Target, a CATRA-associated small protein domain-containing protein from Actinomadura: MEKPLQAEAIGILREVLEWRLPRVRWERVERRLDDVAGALAEGDPANLRNAVYALELSGPDRAARIEDVLVLAPPPPTRERVGELVHRLESSVETPPAQVASGREDDASAG

Starting minibinder, 63 residues: NNLDADKPAGVLTRAEAIRDITEDLELFVLANPGASLEEKRRHVRREQRLYARLFRRQAEAQQ

The predicted pose of the binder on its target:
């Protein structure tokens, strides 16, 4: 995974922790986090970029004029999920390719 | 989950975008019960432009 995409994804994910949204919007964010998780599992940078962008669209920067609606900080399960995704992104870079190169799972039969 | 079965990971569908826009209009109306038709249309069109940009990015990435 390219470092600029990885850093951008981590940045957006951490911004979620600062968001204040109506309850129904947190449900949307959960679905977008599922999309990010799926793109990470596939290892497809284009799909990851798109999933992160869709997550960003769920945030408050486009939700104008909802001040009269109760907004909430991220629910605890959402905070945990964000932390898990950030950890997965950081961990995908920590494994040195040279150590795994001779036995790469790129063969797909592993999995 | 028919919609999930047709969905590539990381790709937002048009059905999801329509749902998002509809939900946000409903929130807008709840917060602004006196909103004019023009205000409601402006809200929807702004969101349509945001999702159109997303769909363009997705189409370019899928090439």
């Amino acid at each position: 995974m390219e470092k600029p995409l990885q850093a951008e994804a981590i940045g957006i994910l951490r911004e979620v922790l600062e968001w204040r949204l109506p309850r129904v919007r947190w449900e949307r964010v959960e679905r977008r986090l599922d999309d990010v998780a799926g793109a990470l599992a596939e290892g497809d940078p284009a799909n990851l970029r798109n999933a992160v962008y869709a997550l960003e669209l769920s945030g408050p920067d486009r939700a104008a004029r909802i001040e009269d609606v109760l907004v909430l900080a991220p629910p605890p399960p959402t905070r945990e999920r964000v932390g898990e995704l950030v950890h997965r992104l950081e961990s995908s870079v920590e494994t040195p390719p040279a150590q795994v190169a001779s036995g790469r799972e790129d063969d797909a039969s592993a999995g | 989950n028919n919609l999930d079965a047709d969905k590539p990971a990381g790709v937002l569908t048009r059905a999801e975008a329509i749902r998002d826009i509809t939900e946000d209009l409903e929130l807008f109306v709840l917060a602004n019960p006196g909103a004019s038709l023009e205000e409601k249309r402006r809200h929807v069109r702004r969101e349509q432009r945001l999702y159109a940009r997303l769909f363009r990015r997705q189409a370019e990435a899928q090439q």

The binder lies across the target with a loop and two helices. The loop runs past target G38, E42 and N47. Helix 1 faces target P22, V24 and a row of arginines, R25, R28, R31 and R32, while helix 2 covers target N50, Y53, A54 and L57. All mutations are in the binder, and each candidate is built from and compared with the best design so far. Nothing here has been made or tested, so structures and outcomes alike are computed.

Problem: Are R46->E and E47->P predicted to weaken binding?

Solution: Yes, they are. In helix 2, R46 only grazes target D61 and R62, and neither new residue makes a lasting contact. Farther along, the binder loses touches on target Y53 and L57, though it gains one on N50. Proline may disturb the helix, but the charge reversal could also matter.

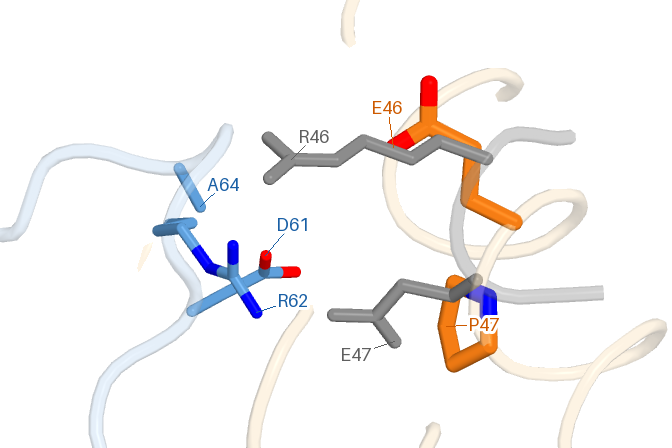
R46->E and E47->P near target D61, R62 and A64, with old side chains gray, new ones orange and target residues blue. These views use one predicted model apiece and draw its polar contacts as dashes; the description keeps to bonds found in a majority of the models.

Problem: With L50->H, L54->F and R57->Y, is the binder expected to hold on as well as before?

Solution: Yes, about as well. H50 trades a contact with target L57 for a hydrogen bond to target R62. F54 adds target N50 to the leucine's contacts and Y57 reaches target R49, while binder R53 leaves target Y53. With no net gain, the starting design stays.

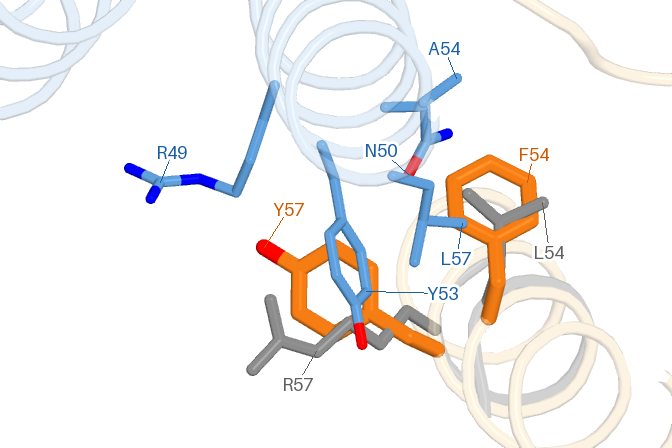
L54->F and R57->Y with target R49, N50, Y53, A54 and L57.

Problem: Does H43->F strengthen the predicted hold on the target?

Solution: Yes, and it is carried forward. The helix 2 histidine only brushes target A64, whereas phenylalanine settles against it. A nonpolar ring is probably a better partner for alanine's methyl group. Binder L27 also picks up target R25.

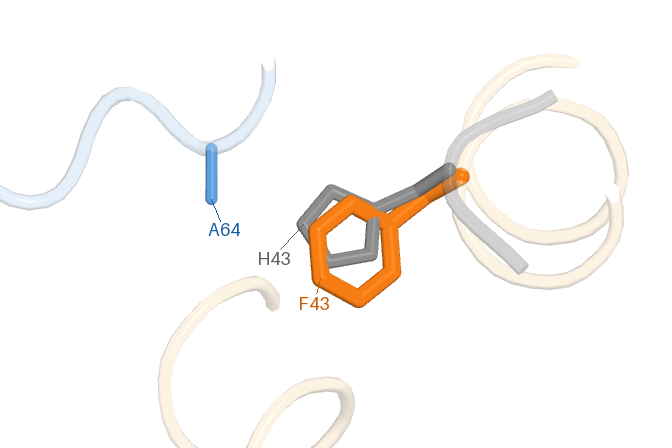
H43->F beside target A64.

Problem: Does D24->Q make this a weaker binder in the model?

Solution: Yes, far weaker, with no reliable placement on the target. D24 in helix 1 forms salt bridges with target R25 and R28. Glutamine is longer and uncharged, so it presumably cannot replace that pairing.

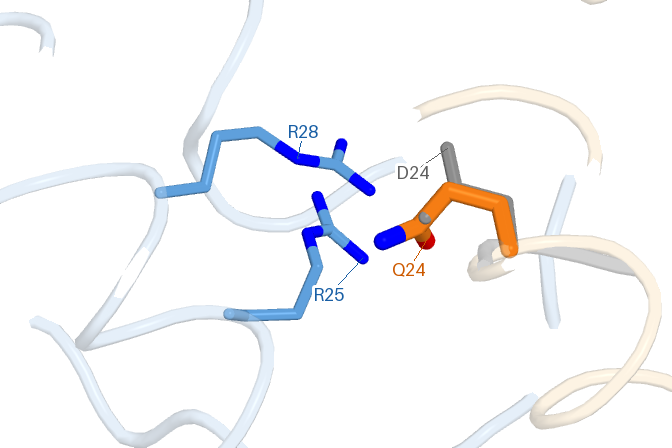
D24->Q by target R25 and R28, with the variant laid onto the earlier design's pose.

Problem: Is the L12->F, R53->M, L54->D variant predicted to hold on as well as before?

Solution: No, far less well, and its position becomes uncertain. L12 and R53 have only glancing contacts, with target R32 and Y53 respectively, but L54 nestles among target Y53, A54 and L57. Putting a charge on that greasy patch is the likeliest cost, though it is not tested alone.

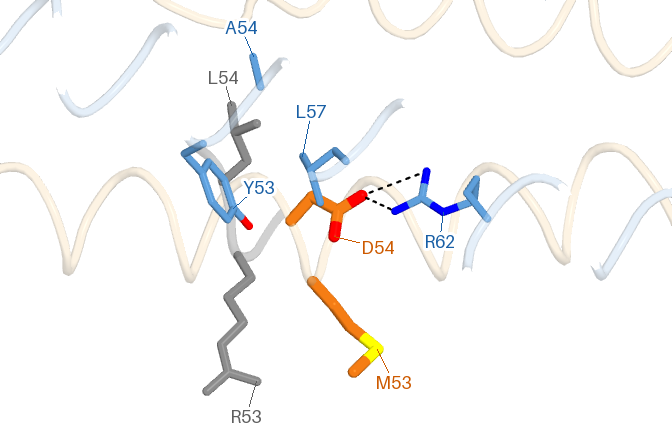
L54->D and R53->M with target Y53, A54, L57 and R62.

Problem: Do E23->W and D24->E strengthen computed binding?

Solution: No, it gets much weaker, leaving no trustworthy complex. E23 rests against target V24 and pairs with target R28 and R31, salt bridges that tryptophan cannot make. Glutamate keeps the charge at binder position 24 but lengthens its reach. Either change could be responsible.

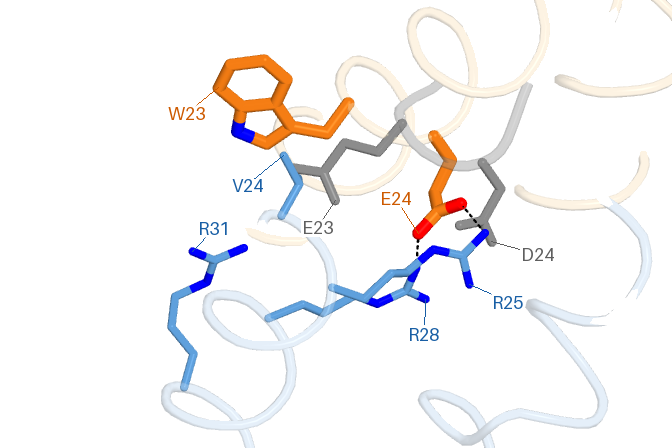
D24->E and E23->W with target V24, R25, R28 and R31.

Problem: Are R19->G and R46->Y expected to weaken binding?

Solution: Yes, they are. G19 removes a positive charge near target R31, and Y46 skims target R62 instead of D61. The binder gains contacts with target R65 and V69, but its L27 lets go of target R25 and its L54 of target L57. Glycine may loosen helix 1 enough to outweigh any relief from repulsion.

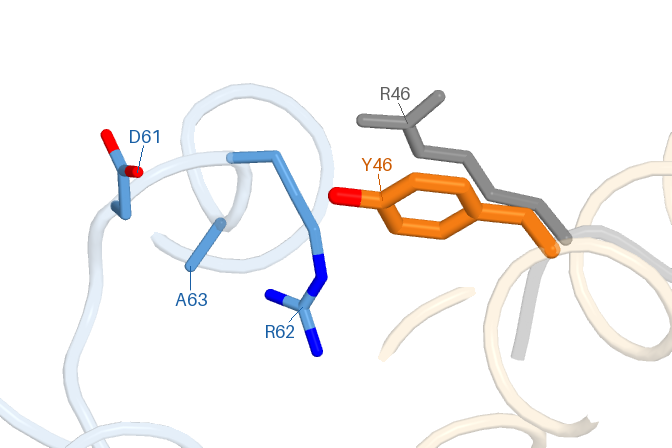
R46->Y near target D61, R62 and A63.

Problem: Does the L27->Y variant still hold on as well in the prediction?

Solution: No, far less well. L27 in helix 1 fits among target P22, V24, R25 and I66. Tyrosine keeps only P22 and reaches V69 instead, suggesting that its long ring is the wrong shape for this niche.

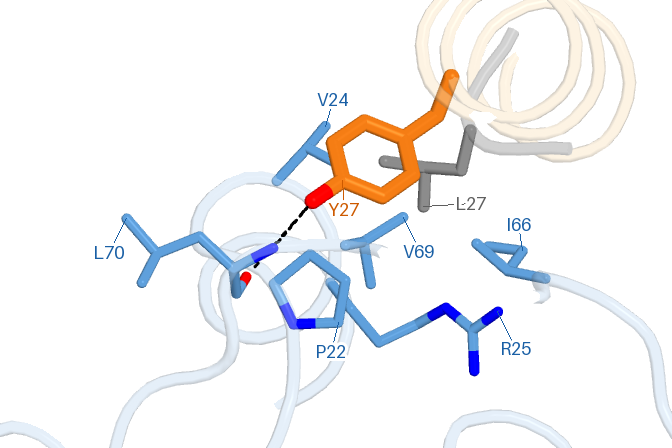
L27->Y among target P22, V24, R25, I66, V69 and L70.

Problem: Do R19->G, F43->L and Y51->Q strengthen the modelled hold?

Solution: No, it gets far weaker. L43 still meets target A64, but Q51 gives up the tyrosine's contact with target L57, and G19 again has no partner. Helix 1 also loses touches on target V24 and R25, while gaining A64. Losing the aromatic cover over target L57 plausibly adds to any cost of glycine.

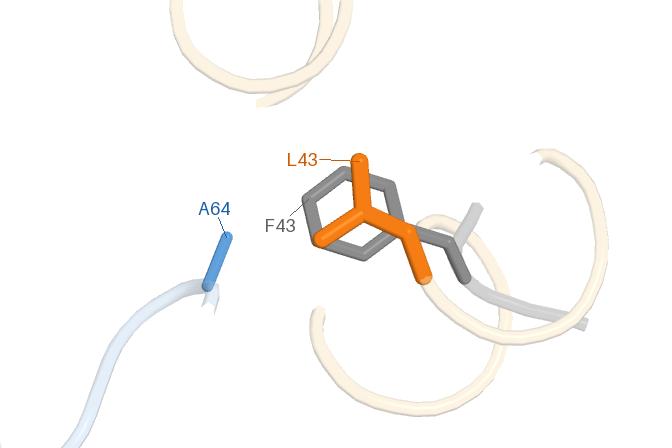
F43->L beside target A64.

Problem: Is K7->E predicted to make this a weaker binder?

Solution: Yes, weaker. Neither side chain makes a persistent contact from this loop position, so the contacts do not explain it. K7 does pair with target D35 in the starting design, which hints that an acid here could be repelled.

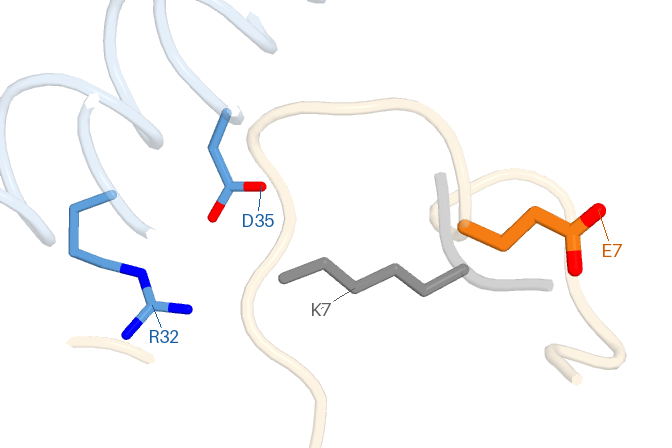
K7->E near target R32 and D35.

Problem: With L27->E, R46->Q and Q58->L, is the binder expected to keep its grip?

Solution: No, it holds on less well. Of the leucine's partners, E27 keeps only target I66, likely because a charge suits this largely nonpolar niche poorly. Q46 just grazes target R62, and L58 replaces glutamine's firm contact with target N50 with faint ones to A46, N47 and N50.

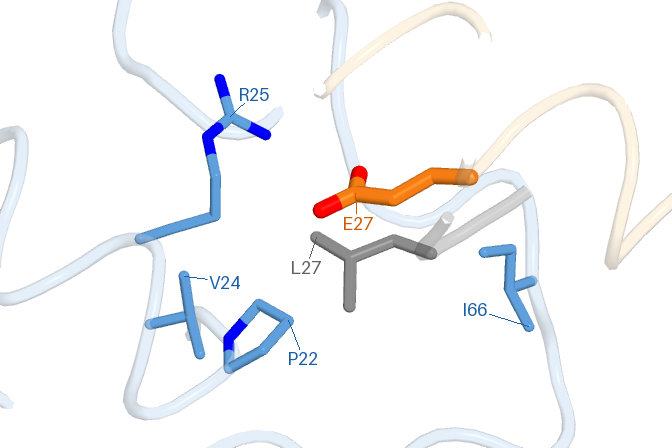
L27->E with target P22, V24, R25 and I66.

Problem: Do K7->Y, R19->Q and D20->E strengthen predicted binding?

Solution: No, it falls sharply, and the binder finds no dependable position. K7 has no regular partner and R19 sits by a like charge, target R31. D20, however, forms salt bridges with target R28 and R31 and a backbone hydrogen bond with R28. Glutamate's extra carbon may upset that geometry, though the other mutations could contribute.

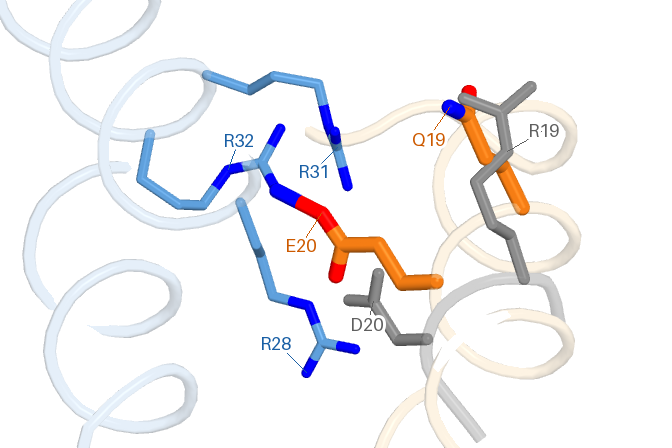
D20->E and R19->Q with target R28, R31 and R32.

Problem: Do V11->A and L54->R weaken binding in the model?

Solution: Yes, greatly. A11 loses a faint loop contact with target N47. R54 hydrogen-bonds to the backbone of target N50 but abandons target Y53 and L57, and binder L50 and R57 slip off those residues too. Again, a charge seems ill suited to this patch.

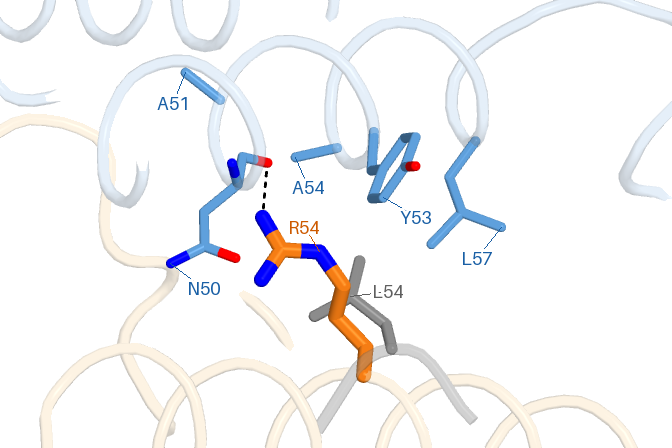
L54->R with target N50, A51, Y53, A54 and L57.

Problem: Is the L50->E variant predicted to hold on as well as before?

Solution: Yes, about as well, so it is not adopted. Leucine leans on target L57, while glutamate only brushes it and target R62. This position apparently sits on the rim of the patch, where charge is tolerated.

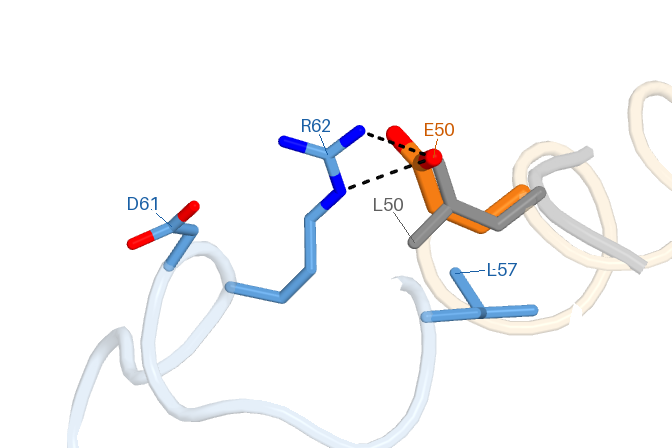
L50->E near target L57, D61 and R62.

Problem: Do N2->P, A9->P and L54->A strengthen the computed hold?

Solution: Yes, and all three join F43 in the best design so far. P2 makes no lasting contact. P9 keeps the contact with target G38 and the backbone hydrogen bond to target N47, and adds target E42. Binder A54 retains only target Y53, while binder L27 gains target V69. Proline may steady the loop enough to offset the smaller helix 2 side chain, but no mutation is isolated.

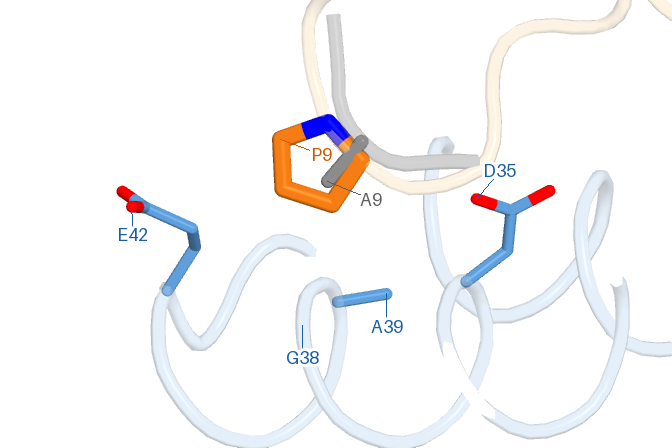
A9->P with target D35, G38, A39 and E42.

Problem: Are D20->E, F28->V and N32->L expected to weaken binding?

Solution: Yes, severely, with no convincing bound arrangement. D20 here pairs with target R28, R31 and R32. Binder F28 lies against target R65, and binder N32 hydrogen-bonds to that arginine's backbone, which a leucine side chain cannot do. D20->E is under suspicion again, but shares the blame.

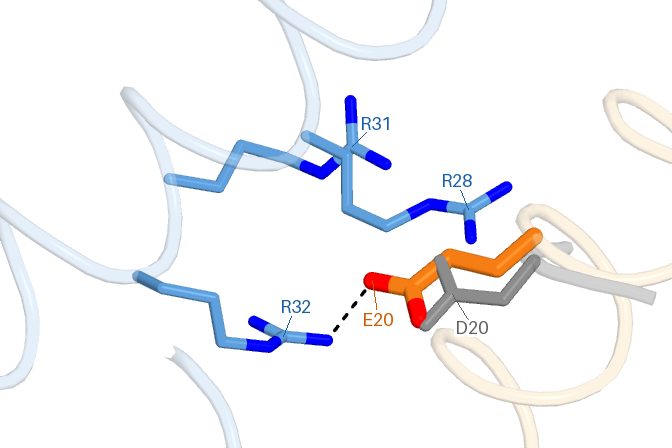
D20->E with target R28, R31 and R32.

Problem: Does the P8->K, A54->F variant still hold on as well in the prediction?

Solution: Yes, even better, and both mutations are kept. K8 drops a faint contact with target N47. F54 spreads across target N50, Y53, A54 and L57, where alanine reached only Y53, and binder L12 settles against target R32. Refilling the patch is the likely benefit, although F54 brought no net gain earlier, with different companions and against leucine.

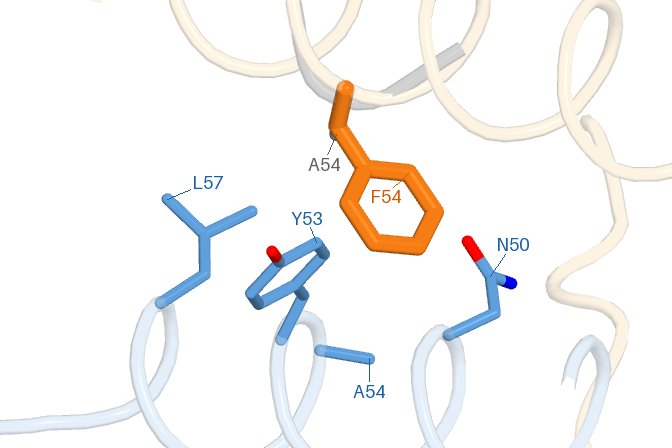
Binder A54->F with target N50, Y53, A54 and L57.

That candidate is the best overall, carrying N2->P, P8->K, A9->P, H43->F and L54->F relative to the start. It is predicted to bind far better than the starting design, with a confidently modelled interface.

Final sequence: NPLDADKKPGVLTRAEAIRDITEDLELFVLANPGASLEEKRRFVRREQRLYARFFRRQAEAQQ

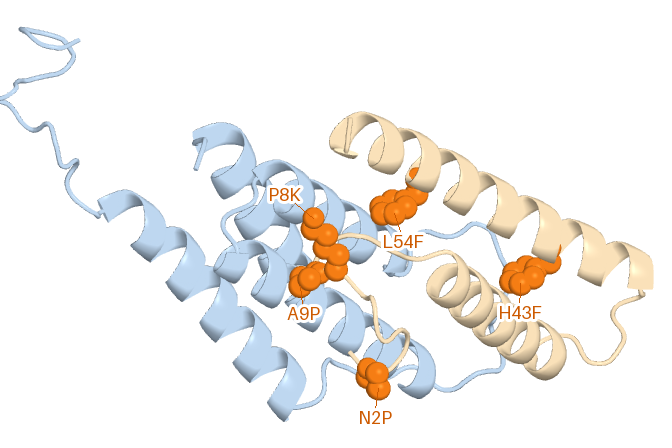
The final complex, with the target pale blue, the binder pale orange and side chains that differ from the start as orange spheres.

So what does this target want? The predictions favor acids at binder positions 20, 23 and 24, facing the target's arginines. Keep the short aspartates at 20 and 24, since every candidate that replaces either fares far worse, although only D24->Q is tested alone. Position 27 favors leucine over tyrosine or glutamate in the niche by target P22, V24 and I66.

On helix 2, the predictions favor phenylalanine at 43 against target A64, an uncharged, nonpolar side chain at 54 by target Y53 and L57, and probably tyrosine at 51. Position 50 is more forgiving. In the loop, proline at 9 fits against target G38 and E42. Avoid an acid at 7 and either charge at 54, and be wary of proline or glycine inside the helices.